The target is a sugar ABC transporter ATPase from Burkholderiaceae, possibly just one domain of it.

Target sequence: MKRFLLLLPAALLAACGSAPSSDSAASGSAPMIYVSSARPAHAIANCLDSRLSGTEQSQHNGVTDITVGSRSYFVTLTPSGGGSVVKVVRGTGSEPAEEAMRFAIARCVI

Starting minibinder sequence: DDEELEEVVEEFLREARRTIRKIIRLARRIRRNGASEEGVEELIREMIKFIIFSRIFLQPFLENQ

Folding the sequences together gives this model.
Amino acid sequence: MKRFLLLLPAALLAACGSAPSSDSAASGSAPMIYVSSARPAHAIANCLDSRLSGTEQSQHNGVTDITVGSRSYFVTLTPSGGGSVVKVVRGTGSEPAEEAMRFAIARCVI
Amino acid sequence: DDEELEEVVEEFLREARRTIRKIIRLARRIRRNGASEEGVEELIREMIKFIIFSRIFLQPFLENQ
């Protein structure tokens, strides 16, 4: 019986991330992407710079900010535990298309 | 516009297939060589990467449904 007990990643699923968002409507600027990555911020930033056009990067207080397409997307990379928390907020521009932006982020954070 | 979207989706699927093939290779290596801690951890890491990759790309299609 003891063998079965170690599968309690107690994972919480139940708790469901479901909730999700139940009240997230409170913020009209909810992030387009919010994810934790094991990659350090500089690696993610270099990857995005190589895959996306029109990127500008700046750093302050250890946080890396990347503006994509002038004002189309704003990426924030915050160091956390050897990796990074990645947040993307949509701006006013439309290039690149959201799907292309998501693909680029997805490739660079894994 | 619709053609560009389809192209991005096809690239996503192509990358997803590459990741799945790597996961399968790692699983086969474990079956052949035994389940070392390092091998199992590498497999789990690749599976987690695939889940994150897929969620980031697919999230908008799941929104509101």

All structures and outcomes here are model predictions, so experiments might show different effects on binding.

## Positions 15 and 57

What happens when the starting binder takes p.Glu15Gln in its first helix and p.Phe57His in its second?

The modelled interface deteriorates sharply, and the mutant cannot be placed on the target with confidence. In the starting design, our first baseline, Glu15 rests against the target's Phe103 and forms a salt bridge with its Arg107, while Phe57 lies against target Glu99, Arg102 and Phe103. Glutamine removes the negative charge, and histidine offers a smaller, more polar ring. Either could be costly, but their effects cannot be separated here.

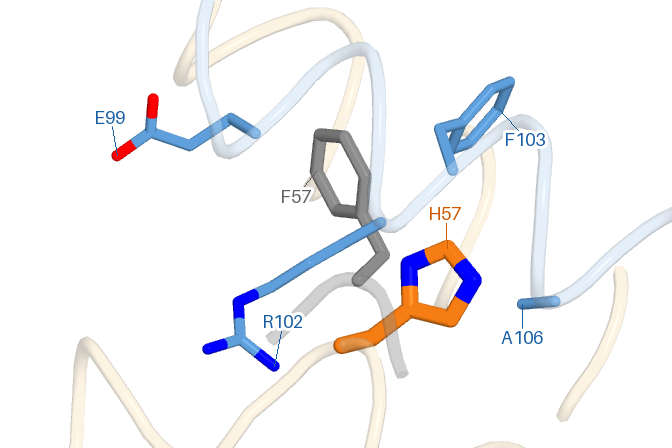
Close-up of p.Phe57His, with the old side chain in gray, the new one in orange, and target Glu99, Arg102, Phe103 and Ala106 in blue. The close-ups each come from a single predicted structure, whose polar contacts are dashed; only those that persist from model to model count as bonds in the text.

## Serine at position 15

How does p.Glu15Ser fare on its own?

It makes the modelled interface deteriorate. Serine still touches target Phe103, but this short, neutral side chain cannot form a salt bridge with Arg107. The charge pair therefore seems to contribute something that contact with the ring alone does not supply. The baseline keeps Glu15.

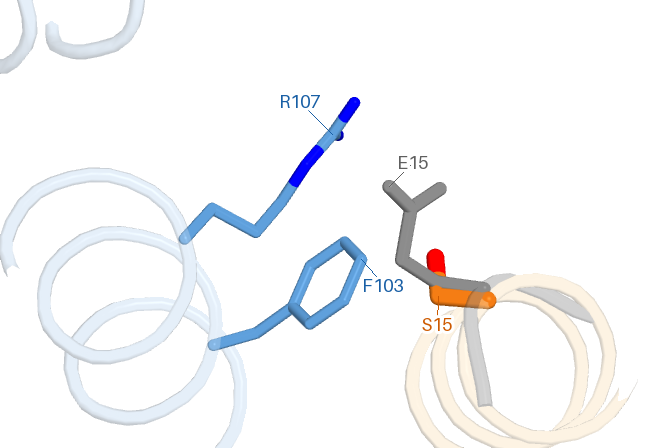
The p.Glu15Ser site with target Phe103 and Arg107.

## Positions 11 and 52

What comes of pairing p.Glu11Phe in the first helix with p.Ile52Val in the second?

A large deterioration follows, leaving no reliable model of the complex. In the baseline, Glu11 lies against target Phe103 and Ile52 against target Ile110. Phenylalanine puts a rigid ring in place of a flexible acid, and valine shortens a hydrophobic side chain by one carbon. Crowding at one site or looser packing at the other is plausible, but neither is established. Both mutations are dropped.

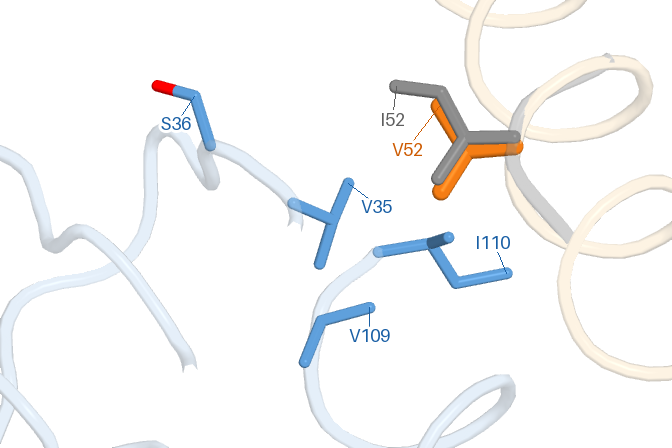
The p.Ile52Val mutation laid onto the earlier design's pose, with target Val35, Ser36, Val109 and Ile110.

## Isoleucine at position 8

What does p.Val8Ile do in the binder's first helix?

The modelled interface improves. Valine sits against target Glu99 and Ala100, and isoleucine keeps the same partners. With no new partner to explain the gain, one reasonable inference is that the extra carbon fills the space beside alanine's methyl group and the glutamate's carbon chain more snugly. Ile8 becomes part of the baseline.

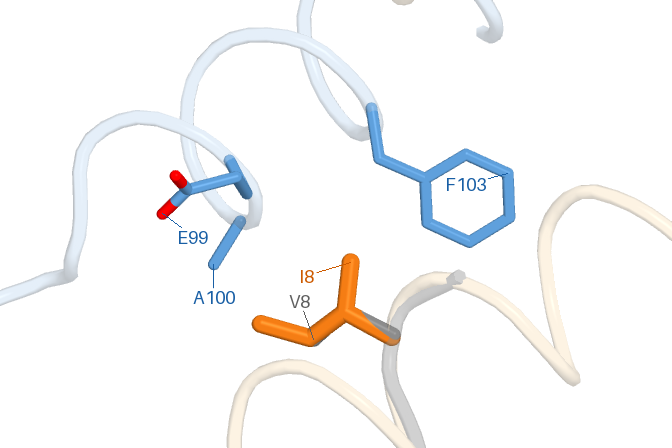
The p.Val8Ile site beside target Glu99, Ala100 and Phe103.

## Positions 12 and 18

How does the first helix respond to p.Phe12Tyr together with p.Arg18Met?

The pair causes the modelled interface to deteriorate markedly. Phe12 lies against target Phe103, whereas Tyr12 only grazes it, and binder Phe57 also loses its contact with target Arg102. Neither arginine nor methionine at position 18 touches the target consistently. The aromatic packing appears to loosen, but this mutant cannot tell us whether the added hydroxyl, an indirect effect of Met18 or the combination is responsible. The baseline is unchanged.

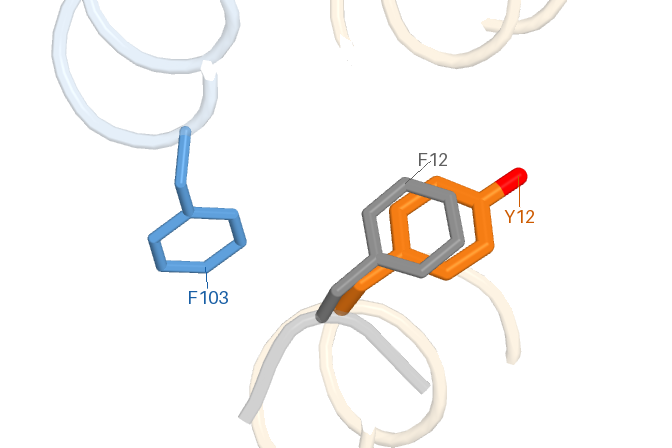
Close-up of p.Phe12Tyr and target Phe103.

## Positions 8 and 53

What if p.Ile8Tyr is combined with p.Phe53Glu in the second helix?

The deterioration is severe, and the mutant's position on the target becomes uncertain. Baseline Phe53 nestles among target Phe103, Ala106, Arg107 and Ile110. Glutamate might seem a partner for that arginine, but it brings a charge into largely hydrophobic surroundings. Tyrosine, meanwhile, is much bulkier than the isoleucine that fits against target Glu99 and Ala100. Both are possible causes, and neither mutation is kept.

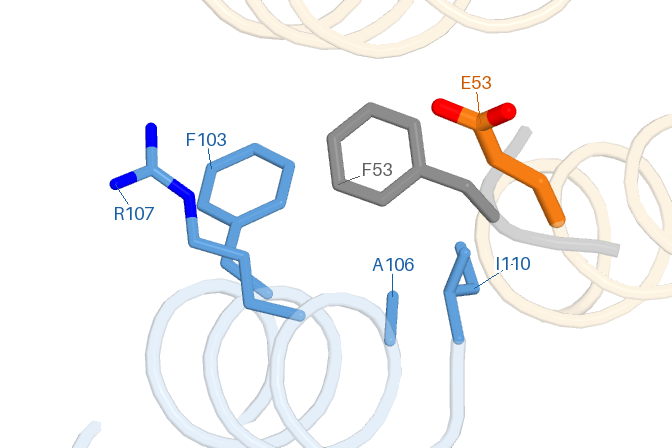
The p.Phe53Glu site with target Phe103, Ala106, Arg107 and Ile110.

## Positions 11 and 15

What is the effect of neutralizing two acids with p.Glu11Leu and p.Glu15Gln?

Against the baseline, the modelled interface deteriorates. Leu11 maintains the glutamate's contact with target Phe103. Gln15 also reaches that ring, but the salt bridge to target Arg107 is gone. Leucine's share in the result is unknown, though the loss echoes the serine mutant and again suggests that position 15 benefits from a negative charge. Both glutamates stay.

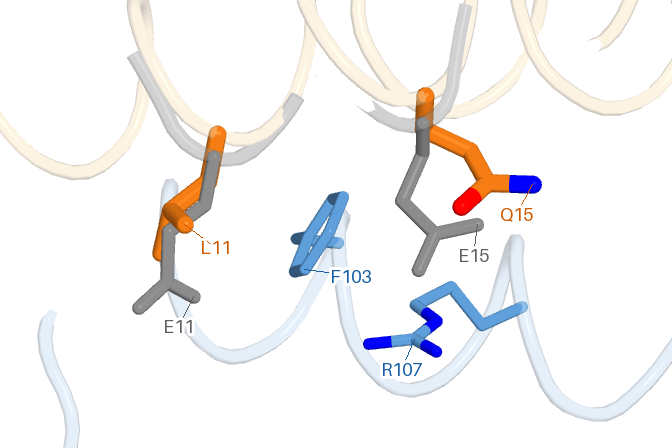
The p.Glu15Gln and p.Glu11Leu mutations next to target Phe103 and Arg107.

## Leucine at position 53

How does the binder fare with p.Phe53Leu alone?

Its modelled interface deteriorates. Leucine holds on to target Phe103 and Ala106 but gives up the contacts that phenylalanine makes with Arg107 and Ile110. Binder Phe57 comes away from target Arg102 as well. Being hydrophobic is apparently not enough here: the broad ring seems to span successive turns of the target helix in a way leucine cannot. Phe53 is retained.

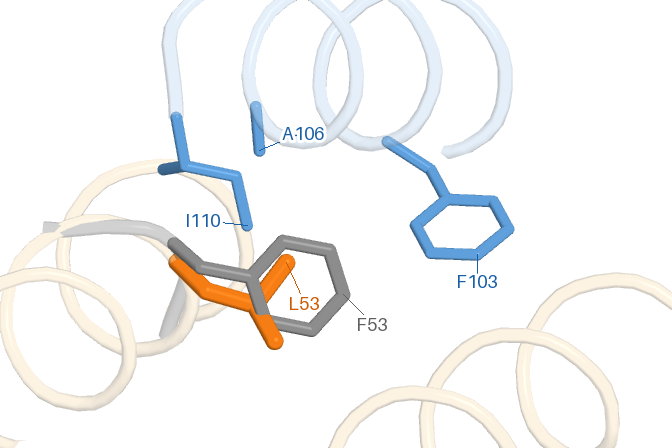
The p.Phe53Leu site, with the old binder laid onto the new pose, beside target Phe103, Ala106 and Ile110.

## Lysine at position 4

What follows from the charge reversal p.Glu4Lys, near the start of the first helix?

The result is a deterioration of the modelled interface. Glu4 lies close to the target's Glu95, so a positive charge might be expected to turn repulsion into attraction. Yet Lys4 merely brushes Glu95 and forms no salt bridge. The contacts do not explain the decline, and Glu4 remains.

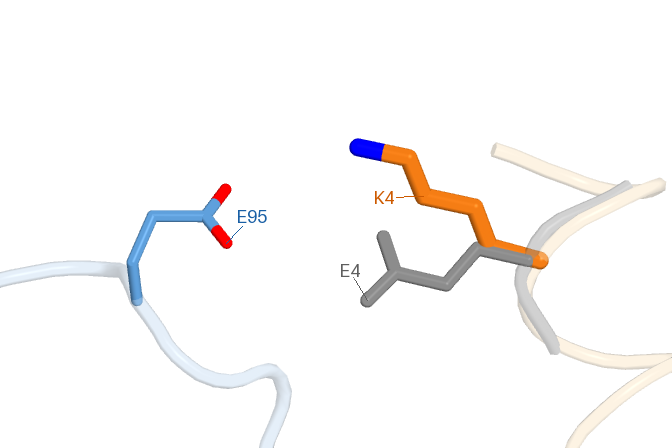
Close-up of p.Glu4Lys and target Glu95, with the old binder laid onto the new pose.

## Tryptophan at position 4

And what about p.Glu4Trp at the same site?

Here the modelled interface deteriorates substantially. Tryptophan removes the like-charge pairing with target Glu95 and settles against target Ala97, so again the contacts offer no explanation. Since lysine also does poorly, glutamate may be serving the binder itself, as acidic residues often stabilize the beginning of a helix. The mutation is discarded.

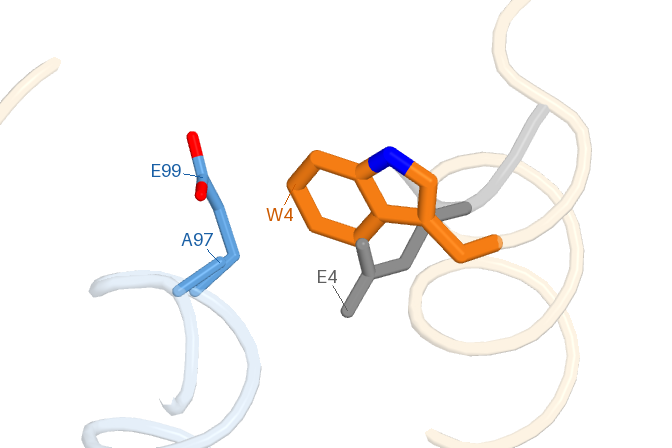
The p.Glu4Trp site near target Ala97 and Glu99.

## Threonine at 8, leucine at 53

Where does p.Ile8Thr lead when it accompanies p.Phe53Leu?

The modelled interface deteriorates relative to the baseline. Threonine, smaller and more polar than isoleucine, keeps target Glu99 but loses Ala100. Leu53 again misses target Arg107 and Ile110, and binder Phe57 again parts from Arg102. Because p.Phe53Leu is already harmful alone, any additional cost from threonine is unclear. Neither is carried forward.

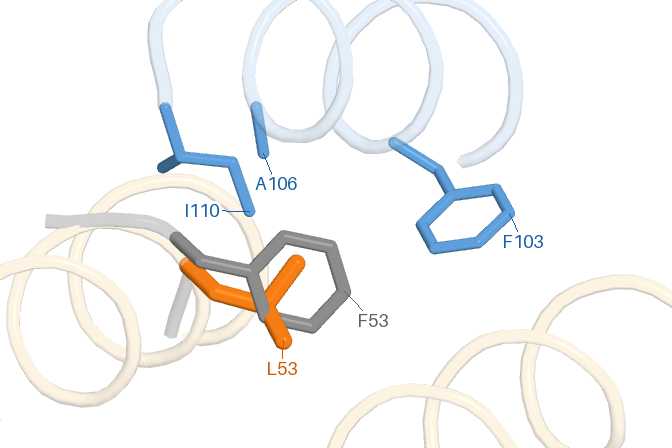
The p.Phe53Leu mutation with target Phe103, Ala106 and Ile110, the old binder being laid onto the new pose.

## Leucine at position 15

What does the hydrophobic substitution p.Glu15Leu bring?

It brings a steep deterioration, with no dependable placement of the binder. Leucine could in principle lie against target Phe103, but it cannot replace the salt bridge between Glu15 and target Arg107. Serine loses that bridge at a smaller cost, so a branched, nonpolar group beside the arginine may carry a further penalty. The baseline stands.

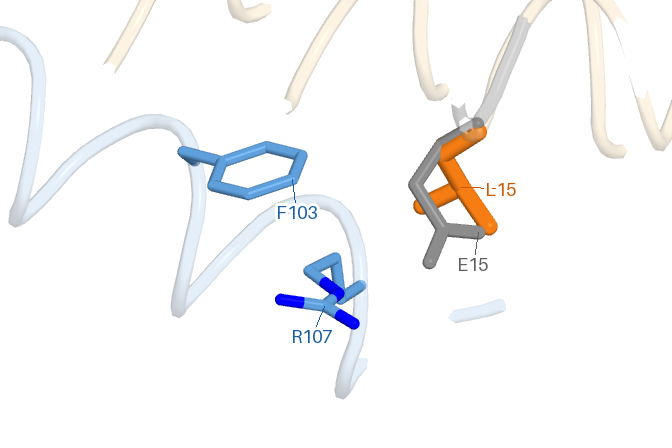
The p.Glu15Leu mutation laid onto the earlier design's pose, with target Phe103 and Arg107.

## Positions 12 and 54

How does p.Phe12Tyr behave alongside p.Ser54Asn in the second helix?

The modelled interface holds about level. This time Tyr12 sits against target Phe103 as phenylalanine does, and binder Glu11 gains a salt bridge with target Arg107. Position 54 has no lasting contact with the target as either serine or asparagine. Tyrosine can thus be accommodated at position 12, so its hydroxyl alone is unlikely to explain the earlier decline with p.Arg18Met. With no clear gain, neither mutation is adopted.

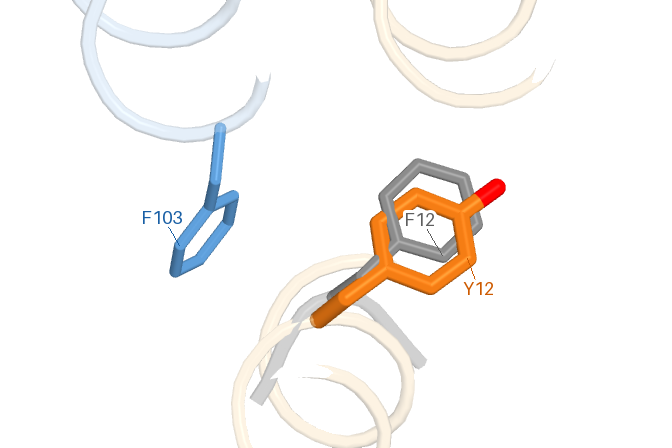
The p.Phe12Tyr site facing target Phe103.

## Asparagine at position 12

What happens with p.Phe12Asn?

The modelled interface deteriorates drastically, and no trustworthy binding arrangement emerges. Small, polar asparagine replaces the ring that meets target Phe103. Phenylalanine can make that contact, and so can tyrosine in one setting, which suggests that the position needs a broad aromatic surface. Phe12 stays in the baseline.

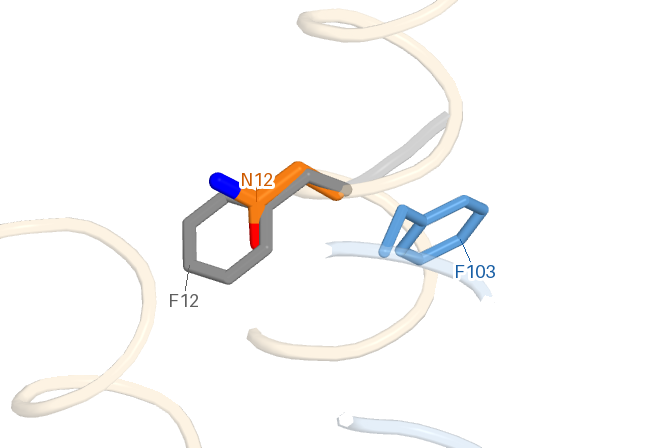
The p.Phe12Asn mutation laid onto the earlier design's pose, next to target Phe103.

## Isoleucine at position 19

What does p.Thr19Ile do further along the first helix?

This mutation improves the modelled interface. Thr19 makes no consistent contact with the target, while isoleucine just reaches target Ile110. It may extend the hydrophobic patch that binder Ile52 and Phe53 form there. So light a touch may not explain the whole gain, and isoleucine's greater preference for helices could also help. Ile19 joins Ile8 in the baseline.

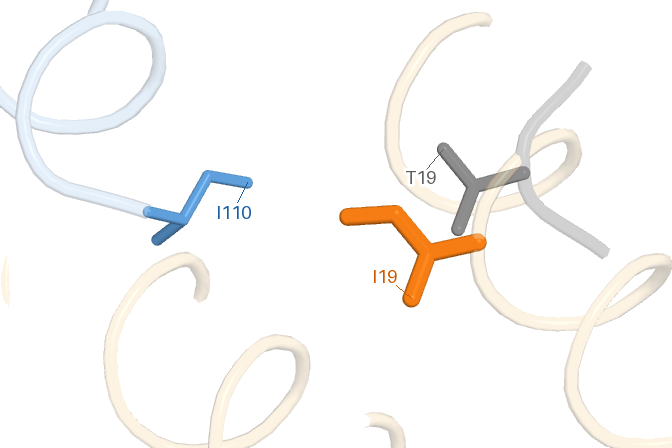
Close-up of p.Thr19Ile and target Ile110.

## Positions 15 and 48

What results from p.Glu15Asp together with p.Ile48Thr in the second helix?

The modelled interface improves on the baseline. Aspartate keeps the contact with target Phe103 and the salt bridge to Arg107, although it no longer lies along the arginine as glutamate does. Binder Glu11 now forms a salt bridge with Arg107 too. Position 48 stays out of regular contact with the target before and after. The shorter acid may leave room for Glu11 to share the arginine, but neither mutation is tested alone, so the credit belongs to the pair. Both are kept.

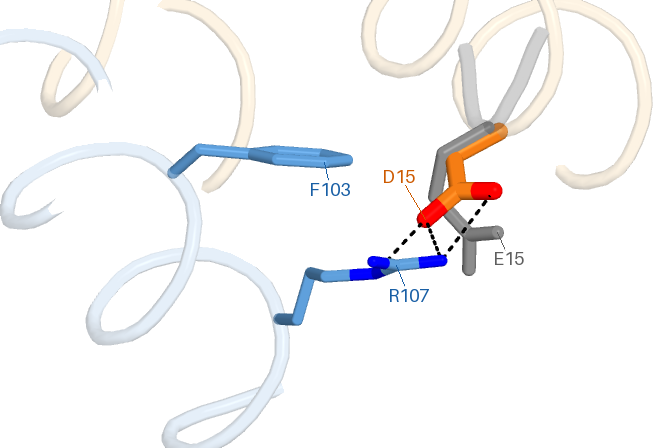
The p.Glu15Asp site with target Phe103 and Arg107.

## The overall result

The best design carries p.Val8Ile, p.Glu15Asp, p.Thr19Ile and p.Ile48Thr. Its modelled interface is greatly improved over the starting one and is predicted with confidence.

Final sequence: DDEELEEIVEEFLRDARRIIRKIIRLARRIRRNGASEEGVEELIREMTKFIIFSRIFLQPFLENQ

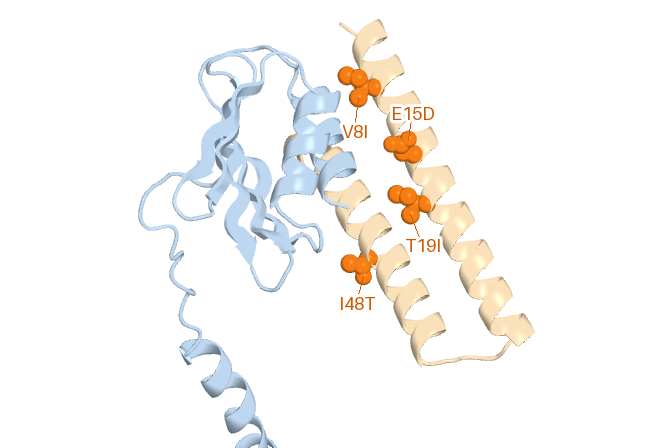
The whole final complex, with the target in pale blue, the binder in pale orange and the side chains that differ from the start as orange spheres.

## What does this target want from a binder?

The predictions favor a hydrophobic face wrapped around the target helix bearing Phe103. Binder Phe12, Phe53 and Phe57 all meet that ring, with Phe53 reaching on to Ala106, Arg107 and Ile110. Aromatic side chains are favored at 12 and 53, while the evidence at 57 comes only from a double mutant. Isoleucine is preferred over valine at 8, where it finally touches Glu99, Ala100 and Phe103, and over threonine at 19.

Target Arg107 favors acidic partners: glutamate or aspartate at binder position 15, joined by Glu11 in the final design. The remaining contacts come from binder Leu5 on target Glu99, Lys49 and Ile52 on Ile110, Pro60 on Arg102, and Ile56, which lies against Ile33, Val35, Arg102, Ile105 and Ala106 and makes a backbone hydrogen bond to Arg102. None of these binder residues is varied alone.

The predictions argue against removing the charge at 15, trading the rings at 12 and 53 for smaller side chains, and replacing Glu4 with lysine or tryptophan, even though it sits near a like charge.